# Designing a minibinder for an Elusimicrobiota endonuclease

Target, an endonuclease from unclassified Elusimicrobiota (possibly one domain): MNPQRLHVEYPNCNSLTPDWIVGFVDGEGCFHIGINKNDEVKSGYQVLPELTVVQHKRDIQLLYRLRTFMKCGVVRSNHGDRFCWRVRCLKNLVEIILPFFEKHPLKSKKNIEFHRFAKVVRMMEKDKHLTQEGFQKIIKIAEEMNRQEQREIRIKI

Starting binder: DEETDELLKQPVPKDPEERKKMEMKLQYNFDMRFMKLLAKIDQAEPGSKKYNKLRKKFDKALEKFIELHKKYGGKDGPPDPKLDEEVERIIQ

Every structure and binding effect described here is predicted by computation rather than measured.

## Step 1: Leu38Tyr

Leu38, in the binder's second helix, packs against target Gln61 and Arg65. What happens when it becomes tyrosine?

Result: Computed binding goes down sharply, and the starting design remains the template for the next replacement. The variant has no reliable pose, so its contacts are unknown. The large, rigid ring may fit poorly where leucine sits.

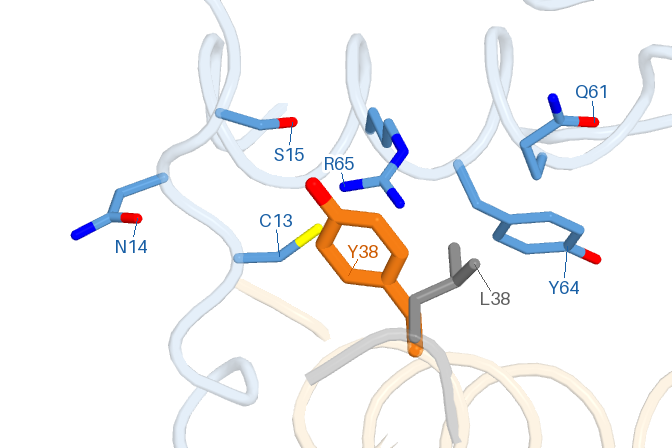
Leu38Tyr overlaid on the earlier pose near Gln61, Tyr64 and Arg65, with the old side chain gray, the new one orange and target residues blue. Only one of the repeated predictions is pictured each time, with dashes for its possible hydrogen bonds; some don't hold up in repeat predictions, and the text doesn't count them.

## Step 2: Tyr28Phe and Glu88Leu

Binder Tyr28, in helix 2, grazes target Val8, while Glu88, in helix 4, lies against target Gly73 and hydrogen-bonds to Asn92. How do two less polar side chains fare?

Result: Computed binding is essentially unchanged, and the template stays. The binder shifts, Phe28 has no stable contact, and Leu88 only brushes target Arg67. Binder Asp84 loses its salt bridges to target Arg86 and Arg88, and the contacts do not show what compensates.

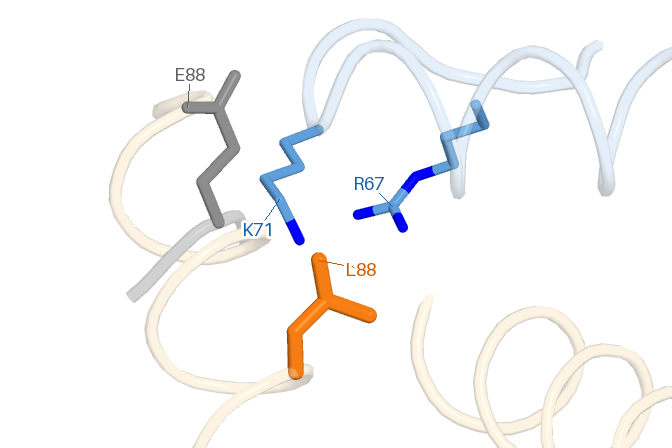
Glu88Leu near target Arg67 and Lys71, with the old binder overlaid on the new pose.

## Step 3: Met24Leu

Met24, in binder helix 2, makes only glancing contact with target Met1. What does leucine do here?

Result: The calculation favors it, and this variant becomes the template. Leu24 has no lasting target contact, but nearby binder Gln27 gains a hydrogen bond to target Arg76. Leucine suits helices and is less flexible than methionine, so it may help indirectly by steadying this segment.

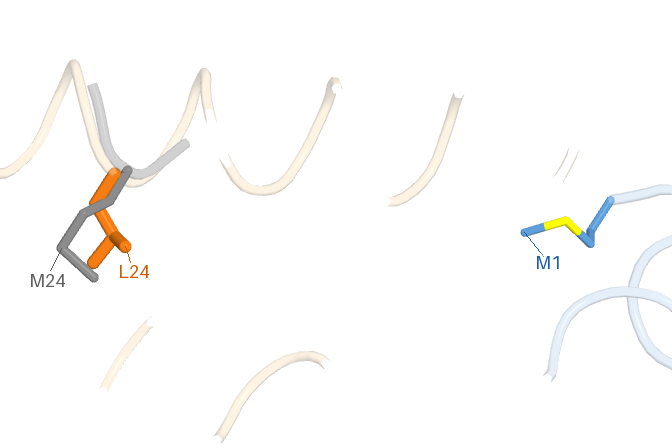
Met24Leu beside target Met1.

## Step 4: Glu88Leu

In this template, binder Glu88 packs against target Gly73 and Val74 and hydrogen-bonds to Asn92 and the Gly73 backbone. What is the effect of leucine alone?

Result: Computed binding goes down, so the template keeps Glu88. In a shifted pose, Leu88 lies against target Val8, and two salt bridges disappear: binder Glu23 to target Arg76, and binder Asp84 to target Arg86. Leucine cannot make glutamate's hydrogen bonds, which may help position helix 4, although step 2 tolerated it in a different sequence.

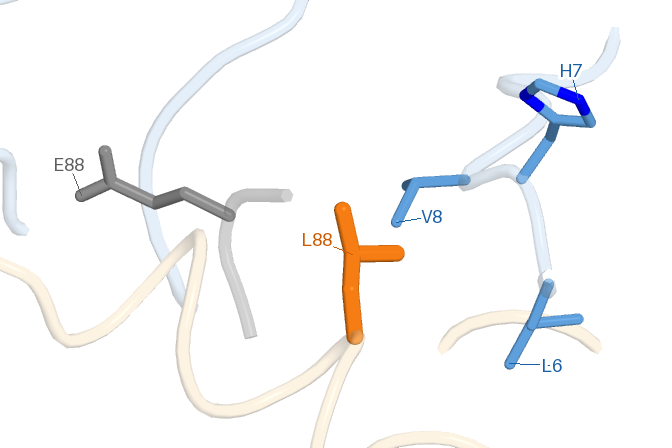
Glu88Leu near target Leu6, His7 and Val8, with the old binder overlaid on the new pose.

## Step 5: Gln92Phe

The binder's last residue, Gln92, just reaches target Lys71. Does an aromatic ring change anything?

Result: The calculation is indifferent, and the template stands. Phe92 packs against target Arg67 and Lys71, and binder Pro79 meets target Asn36. Added packing at a presumably mobile chain end seems to count for little.

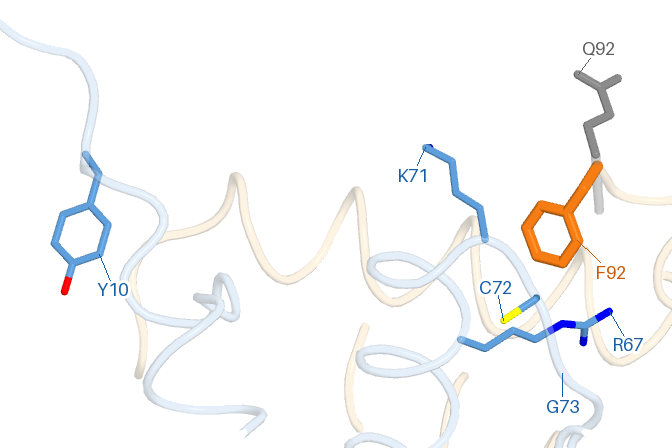
Gln92Phe near target Arg67, Lys71 and Gly73.

## Step 6: Phe65Trp

Phe65, in binder helix 3, rests on target Ile60 and Phe83. How does the larger tryptophan compare?

Result: It is strongly disfavored by the calculation and is dropped. Trp65 keeps both contacts and also reaches target Val75. However, binder Gln27 loses its hydrogen bond to the Val75 backbone, and binder Glu23 its salt bridge to target Arg76. The extra bulk probably disturbs the polar contacts beside this hydrophobic patch.

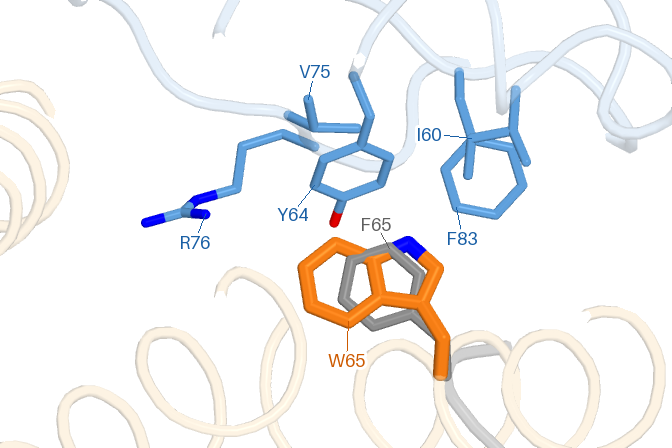
Phe65Trp among target Ile60, Val75 and Phe83.

## Step 7: Asp31Met and Lys36Asp

In binder helix 2, Asp31 packs against target Tyr64 and Arg67, hydrogen-bonding to the first and forming a salt bridge with the second. Lys36 has no regular target partner. What follows from replacing both?

Result: Computed binding falls steeply, and neither replacement is kept. Met31 retains only packing on target Tyr64, and Asp36 makes no steady contact. The pose moves, and binder Gln27 loses both hydrogen bonds to the target. Removing the Asp31 carboxylate is the likelier cause, but the charge reversal at 36 may contribute.

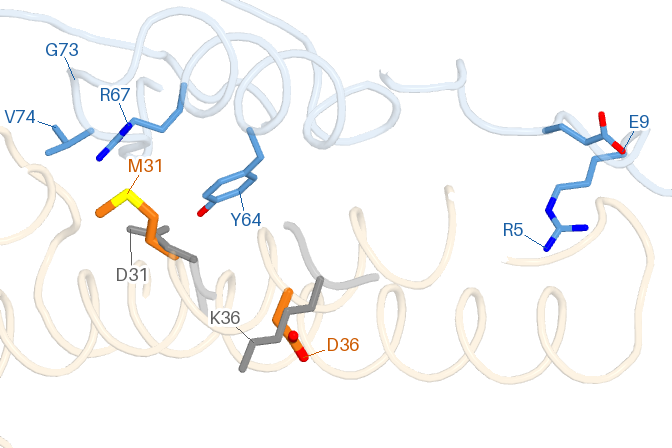
Asp31Met and Lys36Asp, with target residues including Tyr64 and Arg67.

## Step 8: Met35Ile

Binder Met35, in helix 2, now only skims target Tyr64 and Thr68. What about the branched isoleucine?

Result: Computed binding goes up, and Ile35 joins the template. It lightly touches target Tyr64, Arg67 and Thr68, too small a change in contacts to explain the gain. A shorter side chain may simply be easier to accommodate.

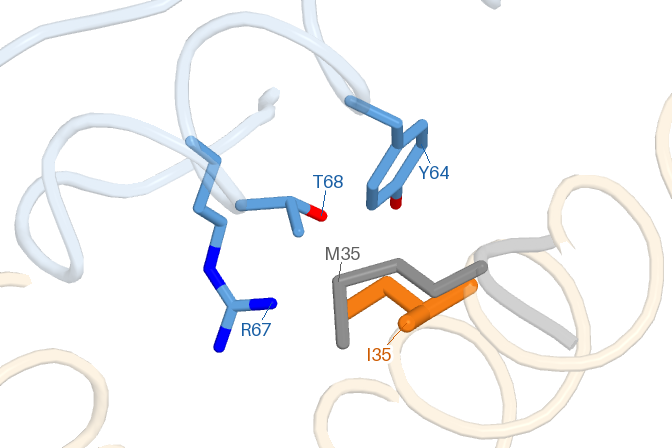
Met35Ile beside target Tyr64, Arg67 and Thr68.

## Step 9: Val12Pro

Val12 sits in a binder loop with no stable target contact. Does proline make a difference?

Result: Computed binding holds level, and the template keeps valine. Pro12 also stays clear of the target, so any stiffening of this loop seems unimportant to the interface.

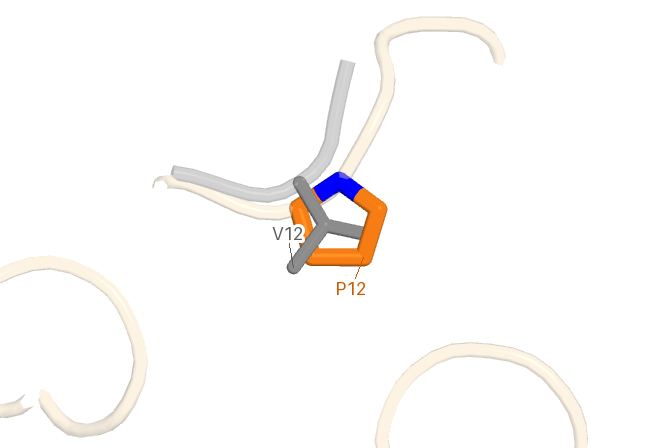
Val12Pro, with no target residue near enough to draw.

## Step 10: Glu88Ile

Binder Glu88 now lies against target Gly73 and hydrogen-bonds to Asn92 and the backbones of Gly73 and Cys89. How does isoleucine fare?

Result: The calculation strongly disfavors it, leaving the template unchanged. Ile88 packs only against target Cys89, the binder shifts, and its Glu23 loses the salt bridge to target Arg76. As in step 4, a hydrocarbon side chain seems a poor match for the polar groups that this pose presents.

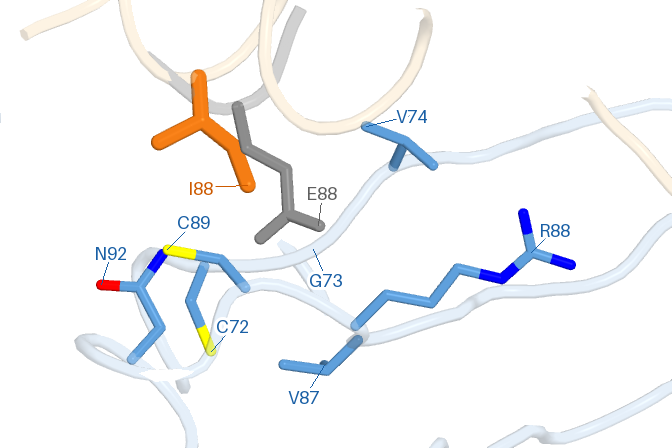
Glu88Ile near target Gly73, Cys89 and Asn92.

## Step 11: Asp76Thr

Asp76, in the binder loop after helix 3, has no persistent target contact. What if it becomes neutral threonine?

Result: Computed binding barely moves, and Asp76 stays. Thr76 finds no partner either, so the charge appears to matter little in this pose.

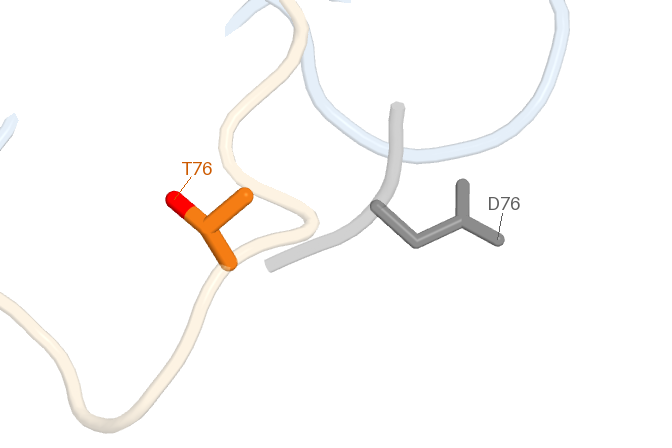
Asp76Thr, with the old binder overlaid on the new pose and no target residue near enough to draw.

## Step 12: Ile35Asn

Binder Ile35 brushes target Tyr64, Arg67 and Thr68. What does a polar side chain do in its place?

Result: The calculation shows no real preference, so the template retains isoleucine. Asn35 makes the same light contacts, while binder Leu38 and Ile41 gain packing on target Tyr10. Hydrophobicity therefore seems unnecessary at 35, and both residues are shorter than methionine, which fits the size explanation of step 8.

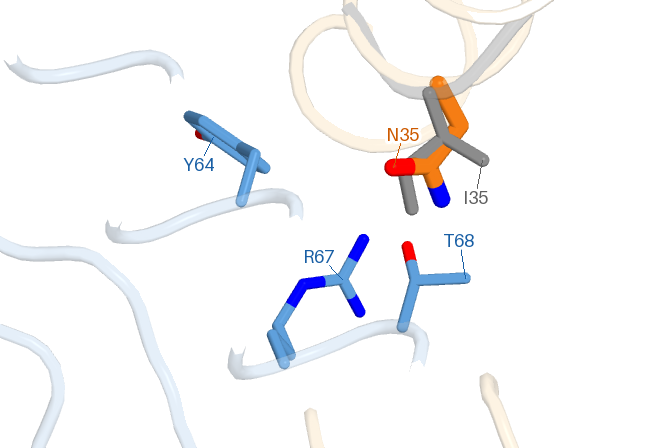
Ile35Asn beside target Tyr64, Arg67 and Thr68.

## Step 13: Phe34Leu and Leu38Phe

In binder helix 2, Phe34 packs against target Tyr64, and Leu38 against target Gln61 and Arg65. What happens when they trade side chains?

Result: Computed binding goes down, and the swap is discarded. Leu34 still meets target Tyr64, and Phe38 touches it as well as Gln61 and Arg65. But the pose shifts, costing the hydrogen bonds from binder Asp31 to target Tyr64 and from binder Gln27 to target Val75. A ring at 38 may again be awkward, though the two replacements cannot be separated.

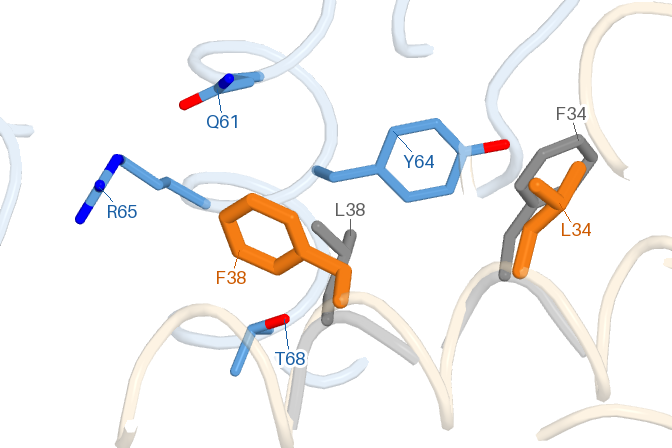
Phe34Leu and Leu38Phe near target Gln61, Tyr64 and Arg65, with the old binder overlaid on the new pose.

## Step 14: Asp31Glu and Ile66Ser

Binder Asp31 bonds to target Tyr64 and Arg67, and Ile66, in helix 3, packs against target Phe83. How do a longer acid and a small polar residue perform?

Result: There is a large drop in computed binding, and the template is retained. In a shifted pose, Glu31 keeps the salt bridge to target Arg67 but lacks the Tyr64 hydrogen bond, while Ser66 scarcely reaches target Phe83. Altered acid geometry, lost hydrophobic packing or both could be responsible.

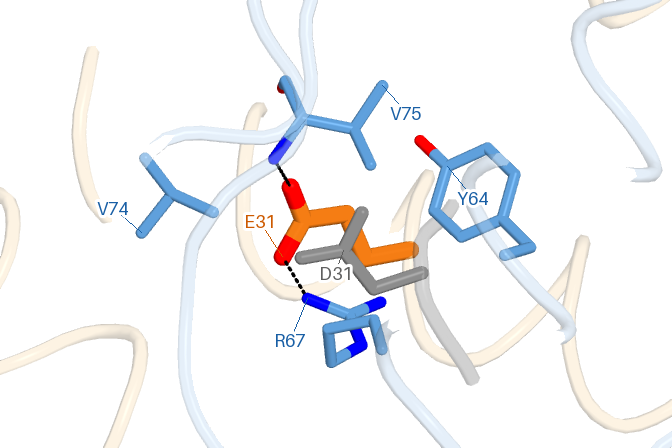
Asp31Glu near target Tyr64, Arg67, Val74 and Val75.

## Step 15: Phe34Lys

Binder Phe34 lies against the ring of target Tyr64. What does lysine bring?

Result: Computed binding goes down markedly, so Phe34 stays. Lys34 packs against target Tyr64 and hydrogen-bonds to it, yet binder Leu38 loses contact with target Arg65, and binder Phe65 with target Ile60. One hydrogen bond probably cannot repay placing a charge among hydrophobic side chains on an arginine-rich face.

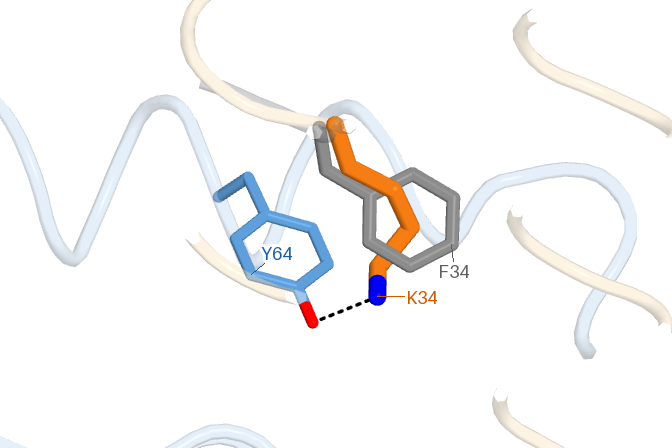
Phe34Lys beside target Tyr64.

## Step 16: Tyr28Phe and Leu83Ser

Binder Tyr28 now has no steady target contact, and Leu83, in the loop before helix 4, grazes target Arg76. What do these replacements do together?

Result: The pair is favored by the calculation and becomes the template. Neither new residue makes lasting contact, but the pose shifts. The backbones of binder Gly74 and Asp76 gain hydrogen bonds to target Arg76 and Arg86 respectively, and binder Leu62 reaches target Lys57, while binder Glu88 lets go of target Asn92. The loop may settle better against the target, but neither replacement was tested alone.

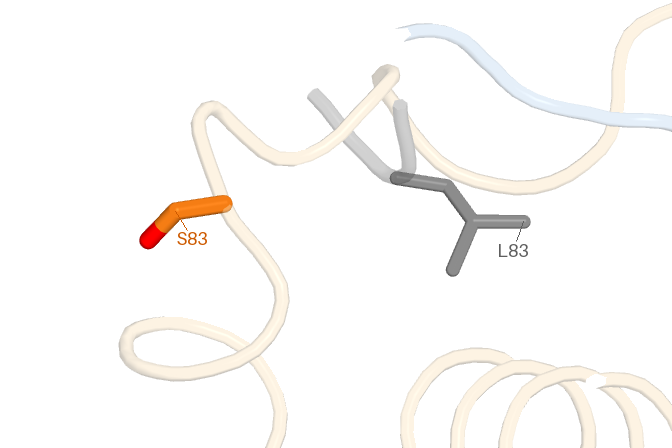
Leu83Ser, with the old binder overlaid on the new pose and no target residue near enough to draw.

## Step 17: Leu62Lys

Leu62, in binder helix 3, packs against target Lys57 and Ile60. How is lysine received here?

Result: Computed binding stays about the same, and the template keeps leucine. The pose shifts, and Lys62 hydrogen-bonds to target Gln61 and the Arg58 backbone. These bonds may offset the losses, which include packing on target Ile60 and two binder links to target Arg76.

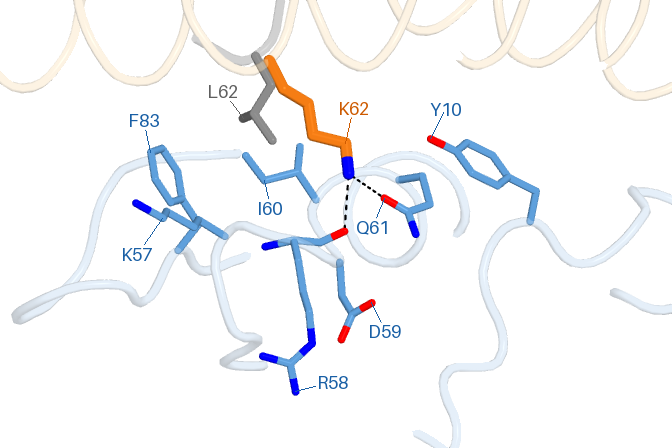
Leu62Lys near target Arg58, Ile60 and Gln61.

## The final design

The best design comes from step 16 and carries Met24Leu, Tyr28Phe, Met35Ile and Leu83Ser. Its computed binding is far better than the starting binder's, and its interface is predicted with confidence.

Final binder: DEETDELLKQPVPKDPEERKKMELKLQFNFDMRFIKLLAKIDQAEPGSKKYNKLRKKFDKALEKFIELHKKYGGKDGPPDPKSDEEVERIIQ

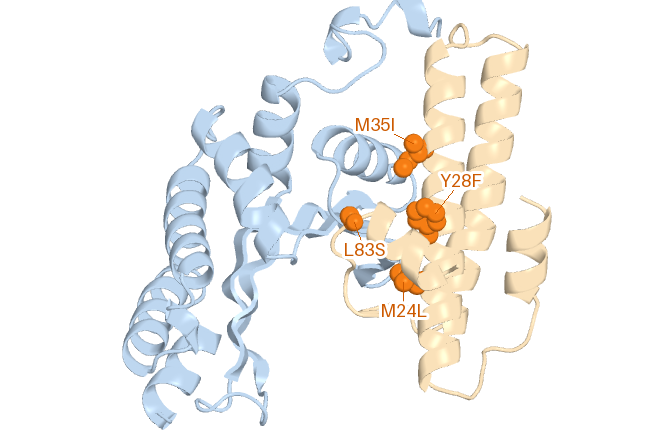
The final complex, with the target pale blue, the binder pale orange and the side chains that differ from the start as orange spheres.

## What this target wants from a binder

The predictions favor a close-fitting hydrophobic center. Binder Phe34 covers target Tyr64, Leu38 meets target Gln61 and Arg65, and binder Phe58, Leu62, Phe65 and Ile66 cover the patch around target Ile60, Gln61 and Phe83. Position 62 also accepts lysine.

Around this center, they favor acids and hydrogen-bonding groups facing the target's arginines. Binder Asp31 engages target Tyr64 and Arg67, and binder Gln27 engages target Arg76 and the Val75 backbone. Binder Glu23, Asp42, Asp76, Asp80 and Asp84 pair with target Arg76, Arg65, Arg88, Arg86 and Arg67 respectively, though not all these pairs were tested.

The calculation disfavors tyrosine at binder position 38, tryptophan at 65, lysine at 34 and, in earlier poses, leucine or isoleucine alone at 88. Both variants lacking Asp31 also fare badly, though each carries a second replacement. Extra contacts are no guarantee of improvement: the predicted gains come from the margins, with leucine at 24, a shorter side chain at 35, and Phe28 together with Ser83, all leaving the central residues in place.